Client: I have a 67-residue minibinder for an outer membrane beta-barrel domain-containing protein from an unclassified Marinomonas. How does it sit?

Target: MNKFKVAGLAMALGLSTNLYASDFSYNYINIAMGKTDSSDIDPSSSTGDYSSISGSFIFQDALFFSLESTTYKFDAQDAETLQFGVGAFTATGSTTDLYGAVRIANSEVGAVDESGFQIDVGLRNQLTSHVGIDGRVKYHDVFDESGMGYLLAARYYPAPQLSFGVGYEYMDFNENDMNTAFANFRYNF

Starting design: MRRFSSEELADLLLAILRDMIARHREHRDEEDSFETLADFLFDLVRLFLAYESGDEEELERLRRRYA

Modelled complex:
């Protein structure tokens, strides 16, 4: 199945089905920090710092805006992205949401700017009243080739508005693979 | 007055995404490539809002633009 058809279907299903009240919040501010390992391009500078600030805001029933600023800092150079997009979600069970999003991006590596986009399809599951998991696959097209990625995360909720999580992200940035392990703090509003 | 089905919504959504991807591949090196992507994102927002509100005129306008 074409990955774009899956993302489109996910967002259309969120809009076209009767929406349930979600146990998950799509109103949040999130910060994340971690380490990124870049494989296969320069063995002398393979590890860097990852950080991001992101937010999500419901603007209608099952629709949300998404904003994300991400920085990768390597010894040789930095990469930054700013992303803005729209997404939709729907419950697929009593403890699980399916969601999709389309984001446009401005990326900067050194002095070079590039425009791009990212299409996500994901699942969120509430394993317990205090523990949730999130998984998504990503497609982006920012250079001459398309790239794939995925993210897996687990979040602990000491209160409904607050969570701390850990996660792992794989991203294909043209001529290298980037693997990120991170921790996050999220405030739901 | 005729409602858009979920299949019609999905088809139009995919048409917008297809055109966005194709246009980006043709114009990724242009100075206005980000603005072009933003125009597509804005049309996605228009689609979602028109579908939620039942604005059939706007839905048909988007269909004519992309289908």
């Amino acid at each position: 199945m074409n990955k774009f058809k899956v993302a489109g279907l996910a967002m259309a299903l969120g809009l076209s089905t009767n929406l349930y009240a979600s146990d998950f919040s799509y109103n949040y501010i999130n910060i994340a920090m971690g380490k990124t390992d870049s494989s296969d391009i320069d063995p002398s500078s393979s590890t860097g710092d990852y950080s991001s600030i992101s937010g999500s805001f419901i603007f209608q029933d099952a629709l949300f805006f998404s904003l994300e600023s991400t920085t990768y800092k390597f010894d040789a150079q930095d990469a930054e992205t700013l992303q803005f997009g729209v997404g939709a979600f729907t419950a697929t069970g009593s403890t699980t949401d399916l969601y999709g999003a389309v984001r446009i991006a401005n990326s900067e590596v050194g002095a070079v700017d590039e425009s791009g986009f990212q299409i996500d399809v994901g699942l969120r599951n509430q394993l317990t009243s205090h523990v949730g998991i999130d998984g998504r696959v990503k497609y982006h097209d920012v250079f001459d080739e398309s790239g794939m990625g995925y993210l897996l995360a687990a979040r602990y909720y000491p209160a409904p508005q607050l969570s701390f999580g850990v996660g792992y992200e794989y991203m294909d940035f043209n001529e290298n693979d980037m693997n990120t392990a991170f921790a996050n703090f999220r405030y739901n509003f | 007055m005729r409602r858009f089905s979920s299949e019609e919504l999905a088809d139009l959504l995919l048409a917008i995404l297809r055109d966005m991807i194709a246009r980006h591949r043709e114009h990724r090196d242009e100075e206005d490539s980000f603005e072009t992507l933003a125009d597509f994102l804005f049309d996605l927002v228009r689609l979602f809002l028109a579908y939620e509100s039942g604005d059939e005129e706007e839905l048909e306008r988007l269909r004519r633009r992309y289908a």

Consultant: All structures and binding effects here are computed, not measured. The binder's first helix lies against the target's N-terminal helix and reaches strand residues V102 and F117. Its second helix crosses the strands, with F34, L37 and L41 around target I104, and F48 against target L15, L63 and V86. In the connecting loop, binder R28 forms a salt bridge with target D141.

Client: Should D29K be considered a downgrade from the starting design?

Consultant: Yes, a predicted downgrade. Binder D29 is a loop residue with no steady target contact, yet with lysine the complex cannot be placed reliably. The contacts don't explain why.

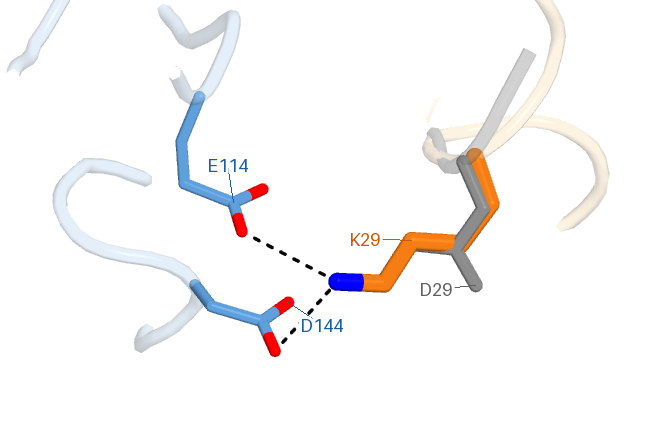
D29K near target E114 and D144, with the old side chain gray, the new one orange and target residues blue. These views use one predicted model apiece and draw its polar contacts as dashes; some don't hold up in repeat predictions, and the text doesn't count them.

Client: What verdict would you give F48L+E52Q+S53N?

Consultant: Favourable; predicted binding goes up, making this the running best. In the second helix, L48 keeps phenylalanine's hydrophobic partners. Q52 still touches target L15 but removes a negative charge beside target D61, and N53 adds a hydrogen bond to target Q60. Less repulsion and the new bond plausibly help, though neither is isolated.

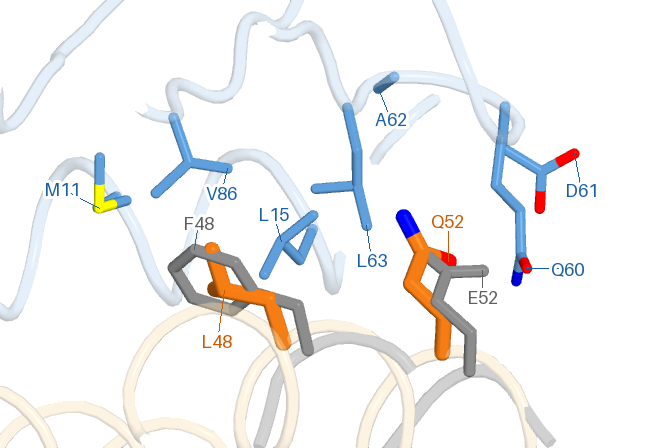
E52Q and F48L with target L15, Q60, D61, L63 and V86.

Client: Estimate whether R25S+L37F+Q52H improves, impairs or maintains binding.

Consultant: It likely impairs it greatly, and no dependable binding arrangement emerges. In the running best, R25 hydrogen-bonds to target Y139, L37 rests on target I104, S115 and G116, and Q52 touches target L15. Serine may be too short and phenylalanine too bulky, but the blame can't be divided.

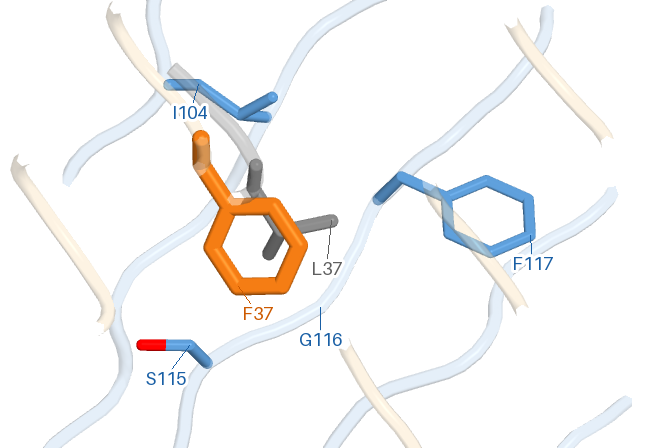
L37F with target I104, S115, G116 and F117.

Client: Would the L41A variant bind less well than the running best?

Consultant: Yes, far less well by prediction, with no credible docking. Binder L41 covers target F84, G85 and I104. Glycine has no side chain, so leucine probably fills a hollow there that alanine leaves empty.

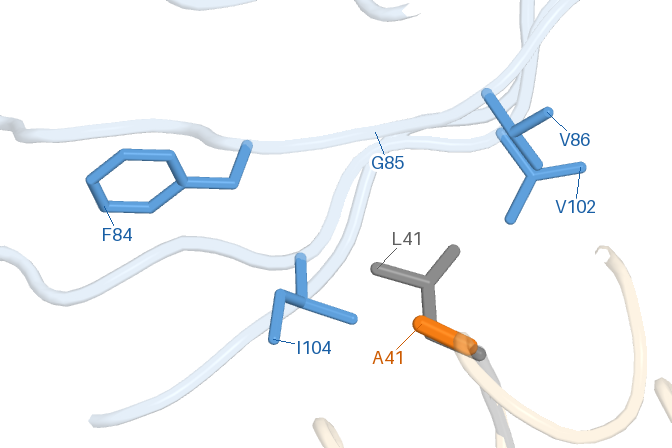
L41A with target F84, G85, V86, V102 and I104.

Client: I only have budget for variants that improve binding. Does L17W qualify?

Consultant: It doesn't; predicted binding falls sharply. Binder L17, in the first helix, nestles against target V102 and I119, whereas the tryptophan variant finds no clear placement. The space seems too tight for a double ring.

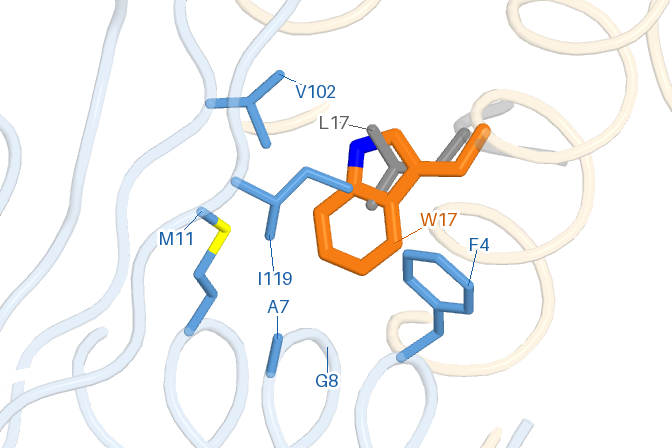
L17W with target F4, M11, V102 and I119.

Client: Sort D11G+L41Y into stronger binder, weaker binder or no change.

Consultant: Much weaker, as modelled. Y41 keeps leucine's partners, adds target V86 and hydrogen-bonds to the backbone of target G85. However, G11 gives up the salt bridge to target K5, and contacts with target F4 and L15 disappear elsewhere. Glycine may loosen the first helix, or tyrosine may shift the fit.

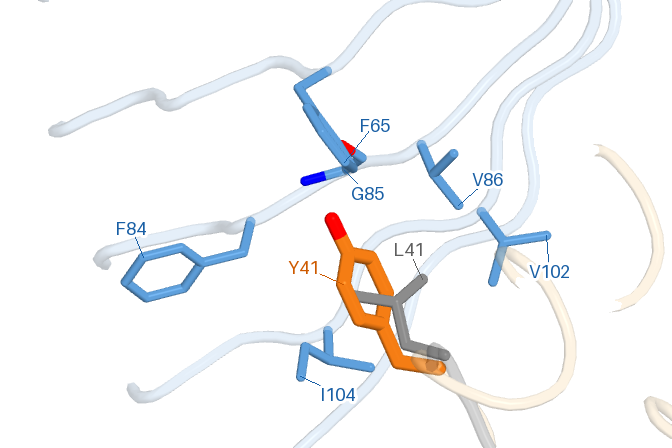
L41Y with target F84, G85, V86 and I104.

Client: Is S6K+R25Q+L49N a downgrade from the running best?

Consultant: Yes, a large predicted one, leaving the binding position uncertain. Binder S6 only grazes target A12 and S16, while R25 bonds to target Y139 and L49 leans on target F59 and Q60. Shortening the arginine or putting a polar amide against that ring could be costly.

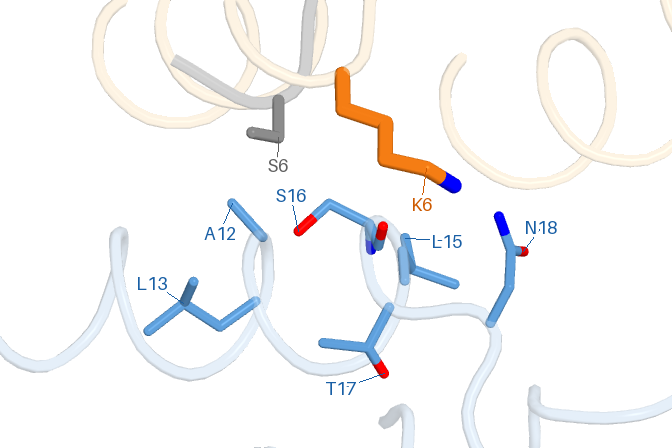
S6K with target A12, L15 and S16.

Client: What is your verdict on A10W+R25Q+L37Y?

Consultant: Very unfavourable; predicted binding drops and the docking is unresolved. Binder A10 just brushes target G8, L9 and A12, and L37 lies close over target G116, so large rings may crowd either site. The arginine that bonds to target Y139 goes too.

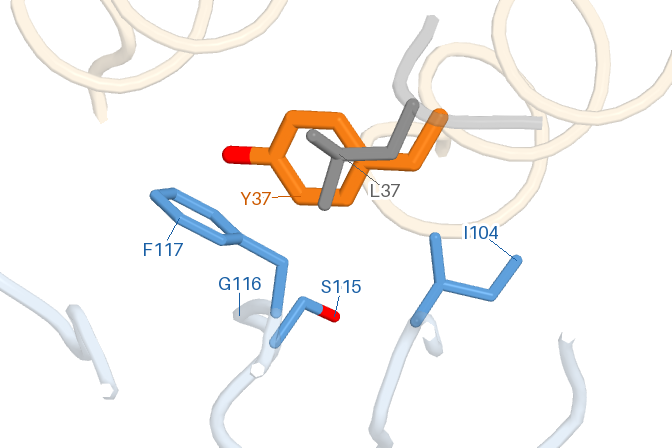
L37Y with target I104, S115, G116 and F117.

Client: Does V45T improve, impair or maintain binding?

Consultant: It likely improves it, and becomes the running best. This second-helix position trades target V86 for F59. Binder L41 gains target V102 and L49 gains target L63, while contacts with target M11 and L15 are lost elsewhere. Threonine is about valine's size and shows no new hydrogen bond to the target, so a subtle reseating may be responsible.

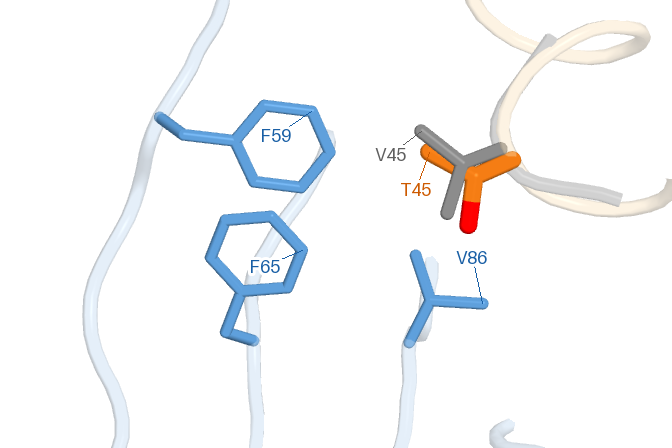
V45T with target F59, F65 and V86.

Client: Would E35P+Y51F bind less well than the running best?

Consultant: Yes, it is expected to. F51 still touches target L15 but lacks the hydroxyl that bonded to target S16, which binder S6 now engages. Position 35 has no steady target contact either way, though proline could disturb the second helix.

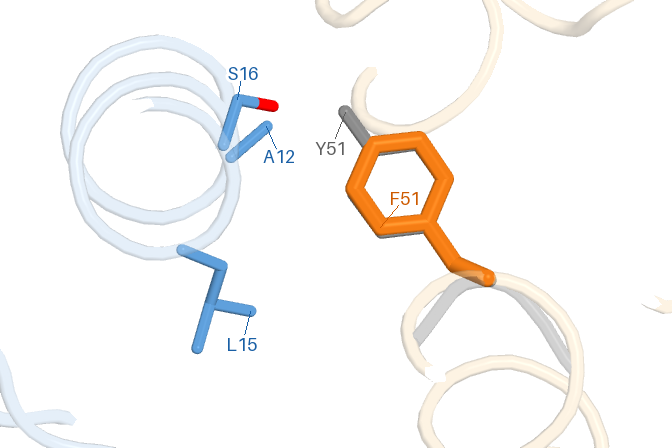
Y51F with target A12, L15 and S16.

Client: Does L9V+L14Y+S33V+F34Y qualify as an improvement?

Consultant: It doesn't; computed binding drops steeply, with no trustworthy placement. Binder L9 and L14 touch the target's N-terminal helix, S33 and the F34 backbone hydrogen-bond to target S115, and the F34 ring covers target I104 and A105. Both ends of the interface change, so the cause is unclear.

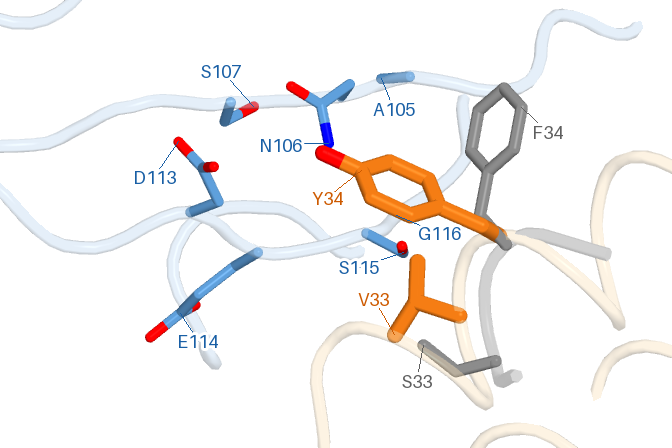
F34Y and S33V laid onto the earlier design's pose, with target A105, N106 and S115.

Client: Which bin for E7D+D11E+F34Y: stronger, weaker or unchanged?

Consultant: Weaker, by prediction. Binder position 7 loses a faint touch on target L9, and E11 loses the salt bridge to target K5 despite keeping its charge. Y34 retains its packing and adds target N106, but drops the backbone bond to target S115. Those lost polar links may outweigh the added packing.

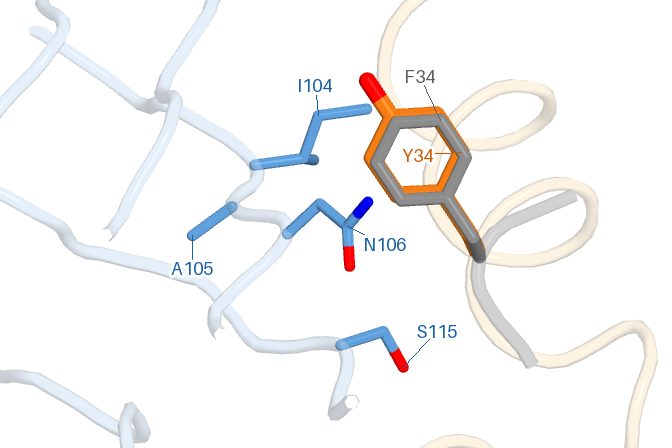
F34Y with target I104, A105, N106 and S115.

Client: Should I count L14A+S33A as a downgrade?

Consultant: No, a predicted upgrade, and the new running best. A14 keeps target K5 but lets go of target F4, and A33 gives up the hydrogen bond to target S115. Meanwhile, binder L9 gains target L15, and binder L13 gains target G8 and M11. Alanine favors helices, and less bulk may let the first helix settle closer.

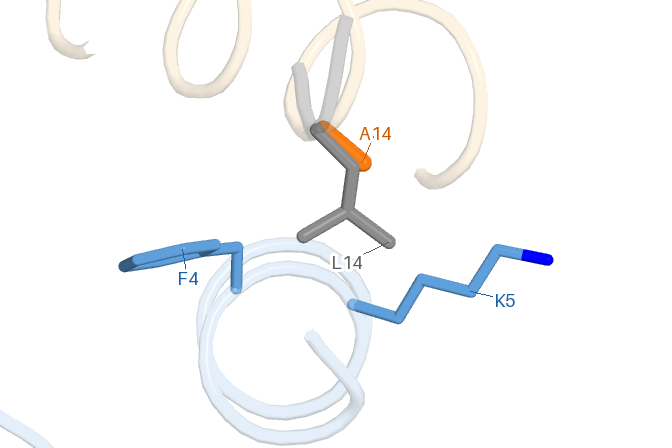
L14A with target F4 and K5.

Client: How would you judge L9A+L17I+A38Q+L44I?

Consultant: Favourably; modelled binding rises, and all four mutations carry forward. Binder A9 releases target A12 and L15. I17 and I44 both keep target V102, though I17 loses target I119. Q38 rests against target I104, which alanine scarcely reached. That extra reach may help, but with several contacts lost, including binder Y51's bond to target S16, the gain is only partly explained.

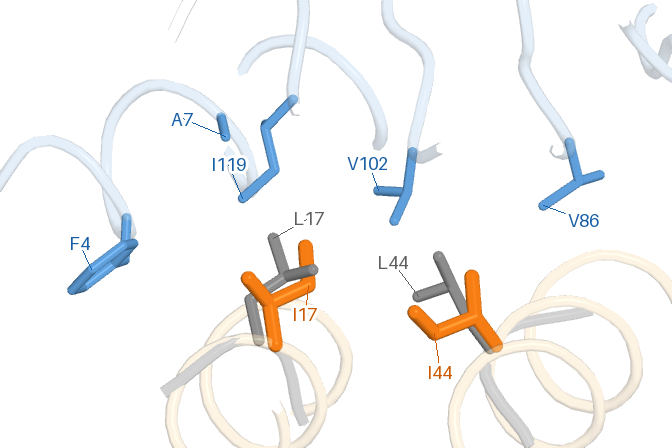
L17I and L44I with target V86, V102 and I119.

Client: What is your estimate for A14M+I17A+L37K+Q52H?

Consultant: It likely impairs binding severely, with no convincing complex. Binder A14 skims target F4, I17 covers target V102, L37 sits by target I104, and Q52 now meets target Q60, D61 and L63. Shrinking I17 and putting a charge at 37 are plausible causes, since both undermine hydrophobic packing.

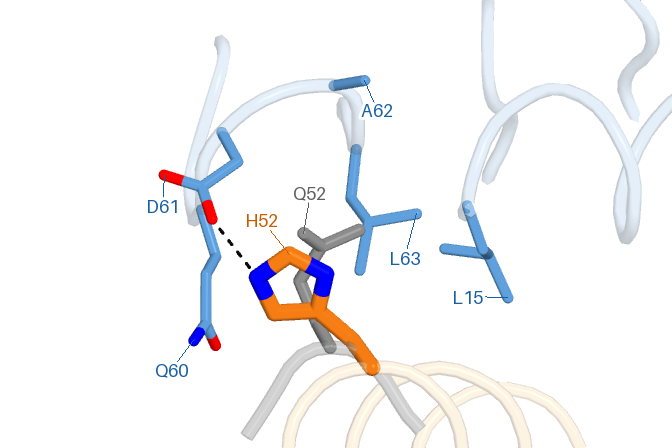
Q52H with target L15, Q60, D61 and L63.

Client: Would I21M+A33E+F34Q+L37W bind less well than the running best?

Consultant: Yes, far less well, according to a prediction that cannot settle on a placement. Binder I21 meets target F4, F117 and Y139, while A33, F34 and L37 cluster around target S115. Adding charge, removing a ring and inserting tryptophan in that one patch probably spoils the fit.

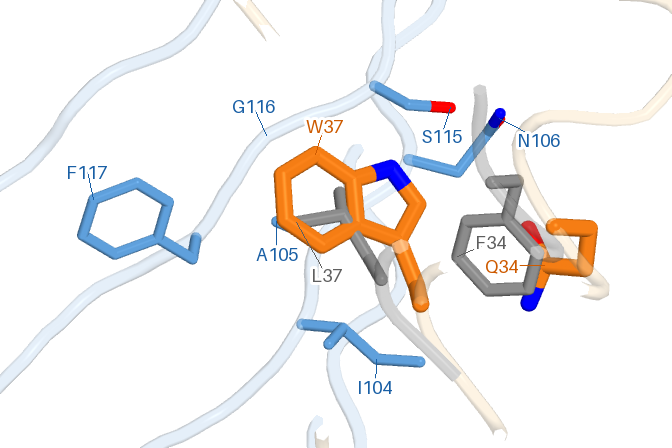
L37W and F34Q with target I104, N106, S115 and G116.

Client: Does S5T+L49A+A67L earn a place in my budget?

Consultant: It doesn't; predicted binding is essentially flat, so the running best stands. Binder positions 5 and 67 make no steady target contact before or after. A49 loses target F59 and only brushes target Q60 and L63, while binder T45 picks up target V86, perhaps compensating.

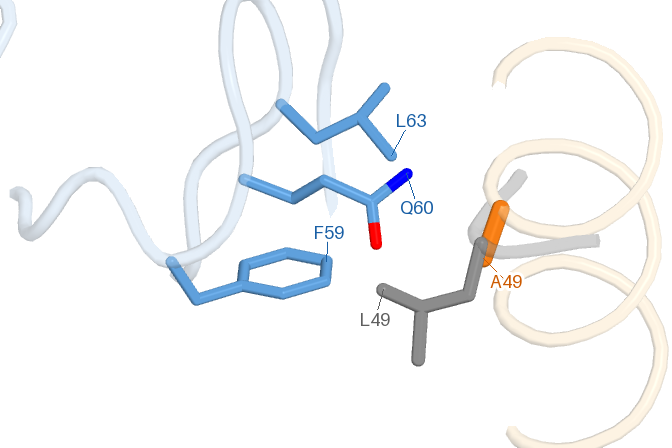
L49A with target F59, Q60 and L63.

Client: Which design comes out best overall?

Consultant: The one carrying L9A+L14A+L17I+S33A+A38Q+L44I+V45T+F48L+E52Q+S53N. It is predicted to bind far better than the start, with a confidently modelled interface.

Final design: MRRFSSEEAADLLAAIIRDMIARHREHRDEEDAFETLQDFLFDITRLLLAYQNGDEEELERLRRRYA

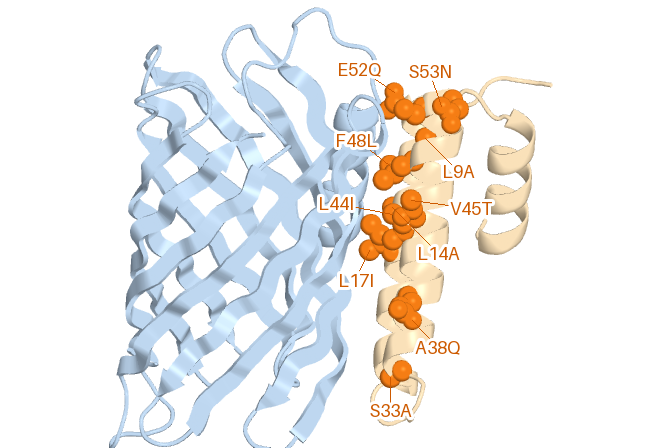
The final complex, with the target pale blue, the binder pale orange and side chains that differ from the start as orange spheres.

Client: What does this target want from a binder?

Consultant: The predictions favor medium-sized aliphatic side chains on the strands around target G85, V102 and I104: leucine at binder 37 and 41, and leucine or isoleucine at 17 and 44. Binder F34 and I21 extend that patch, and L48 covers target L15, L63 and V86. At the edges, they favor keeping R25 by target Y139 and R28 by target D141 and D144, with neutral amides at 52 and 53 near target Q60 and D61. Threonine suits 45, and alanine is accommodated at 9, 14 and 33.

The clearest things to avoid, each seen alone, are tryptophan at 17, alanine at 41 and lysine at 29. Every variant replacing R25, F34 or L37 also fares worse in prediction, but always alongside other mutations, so those warnings are less certain.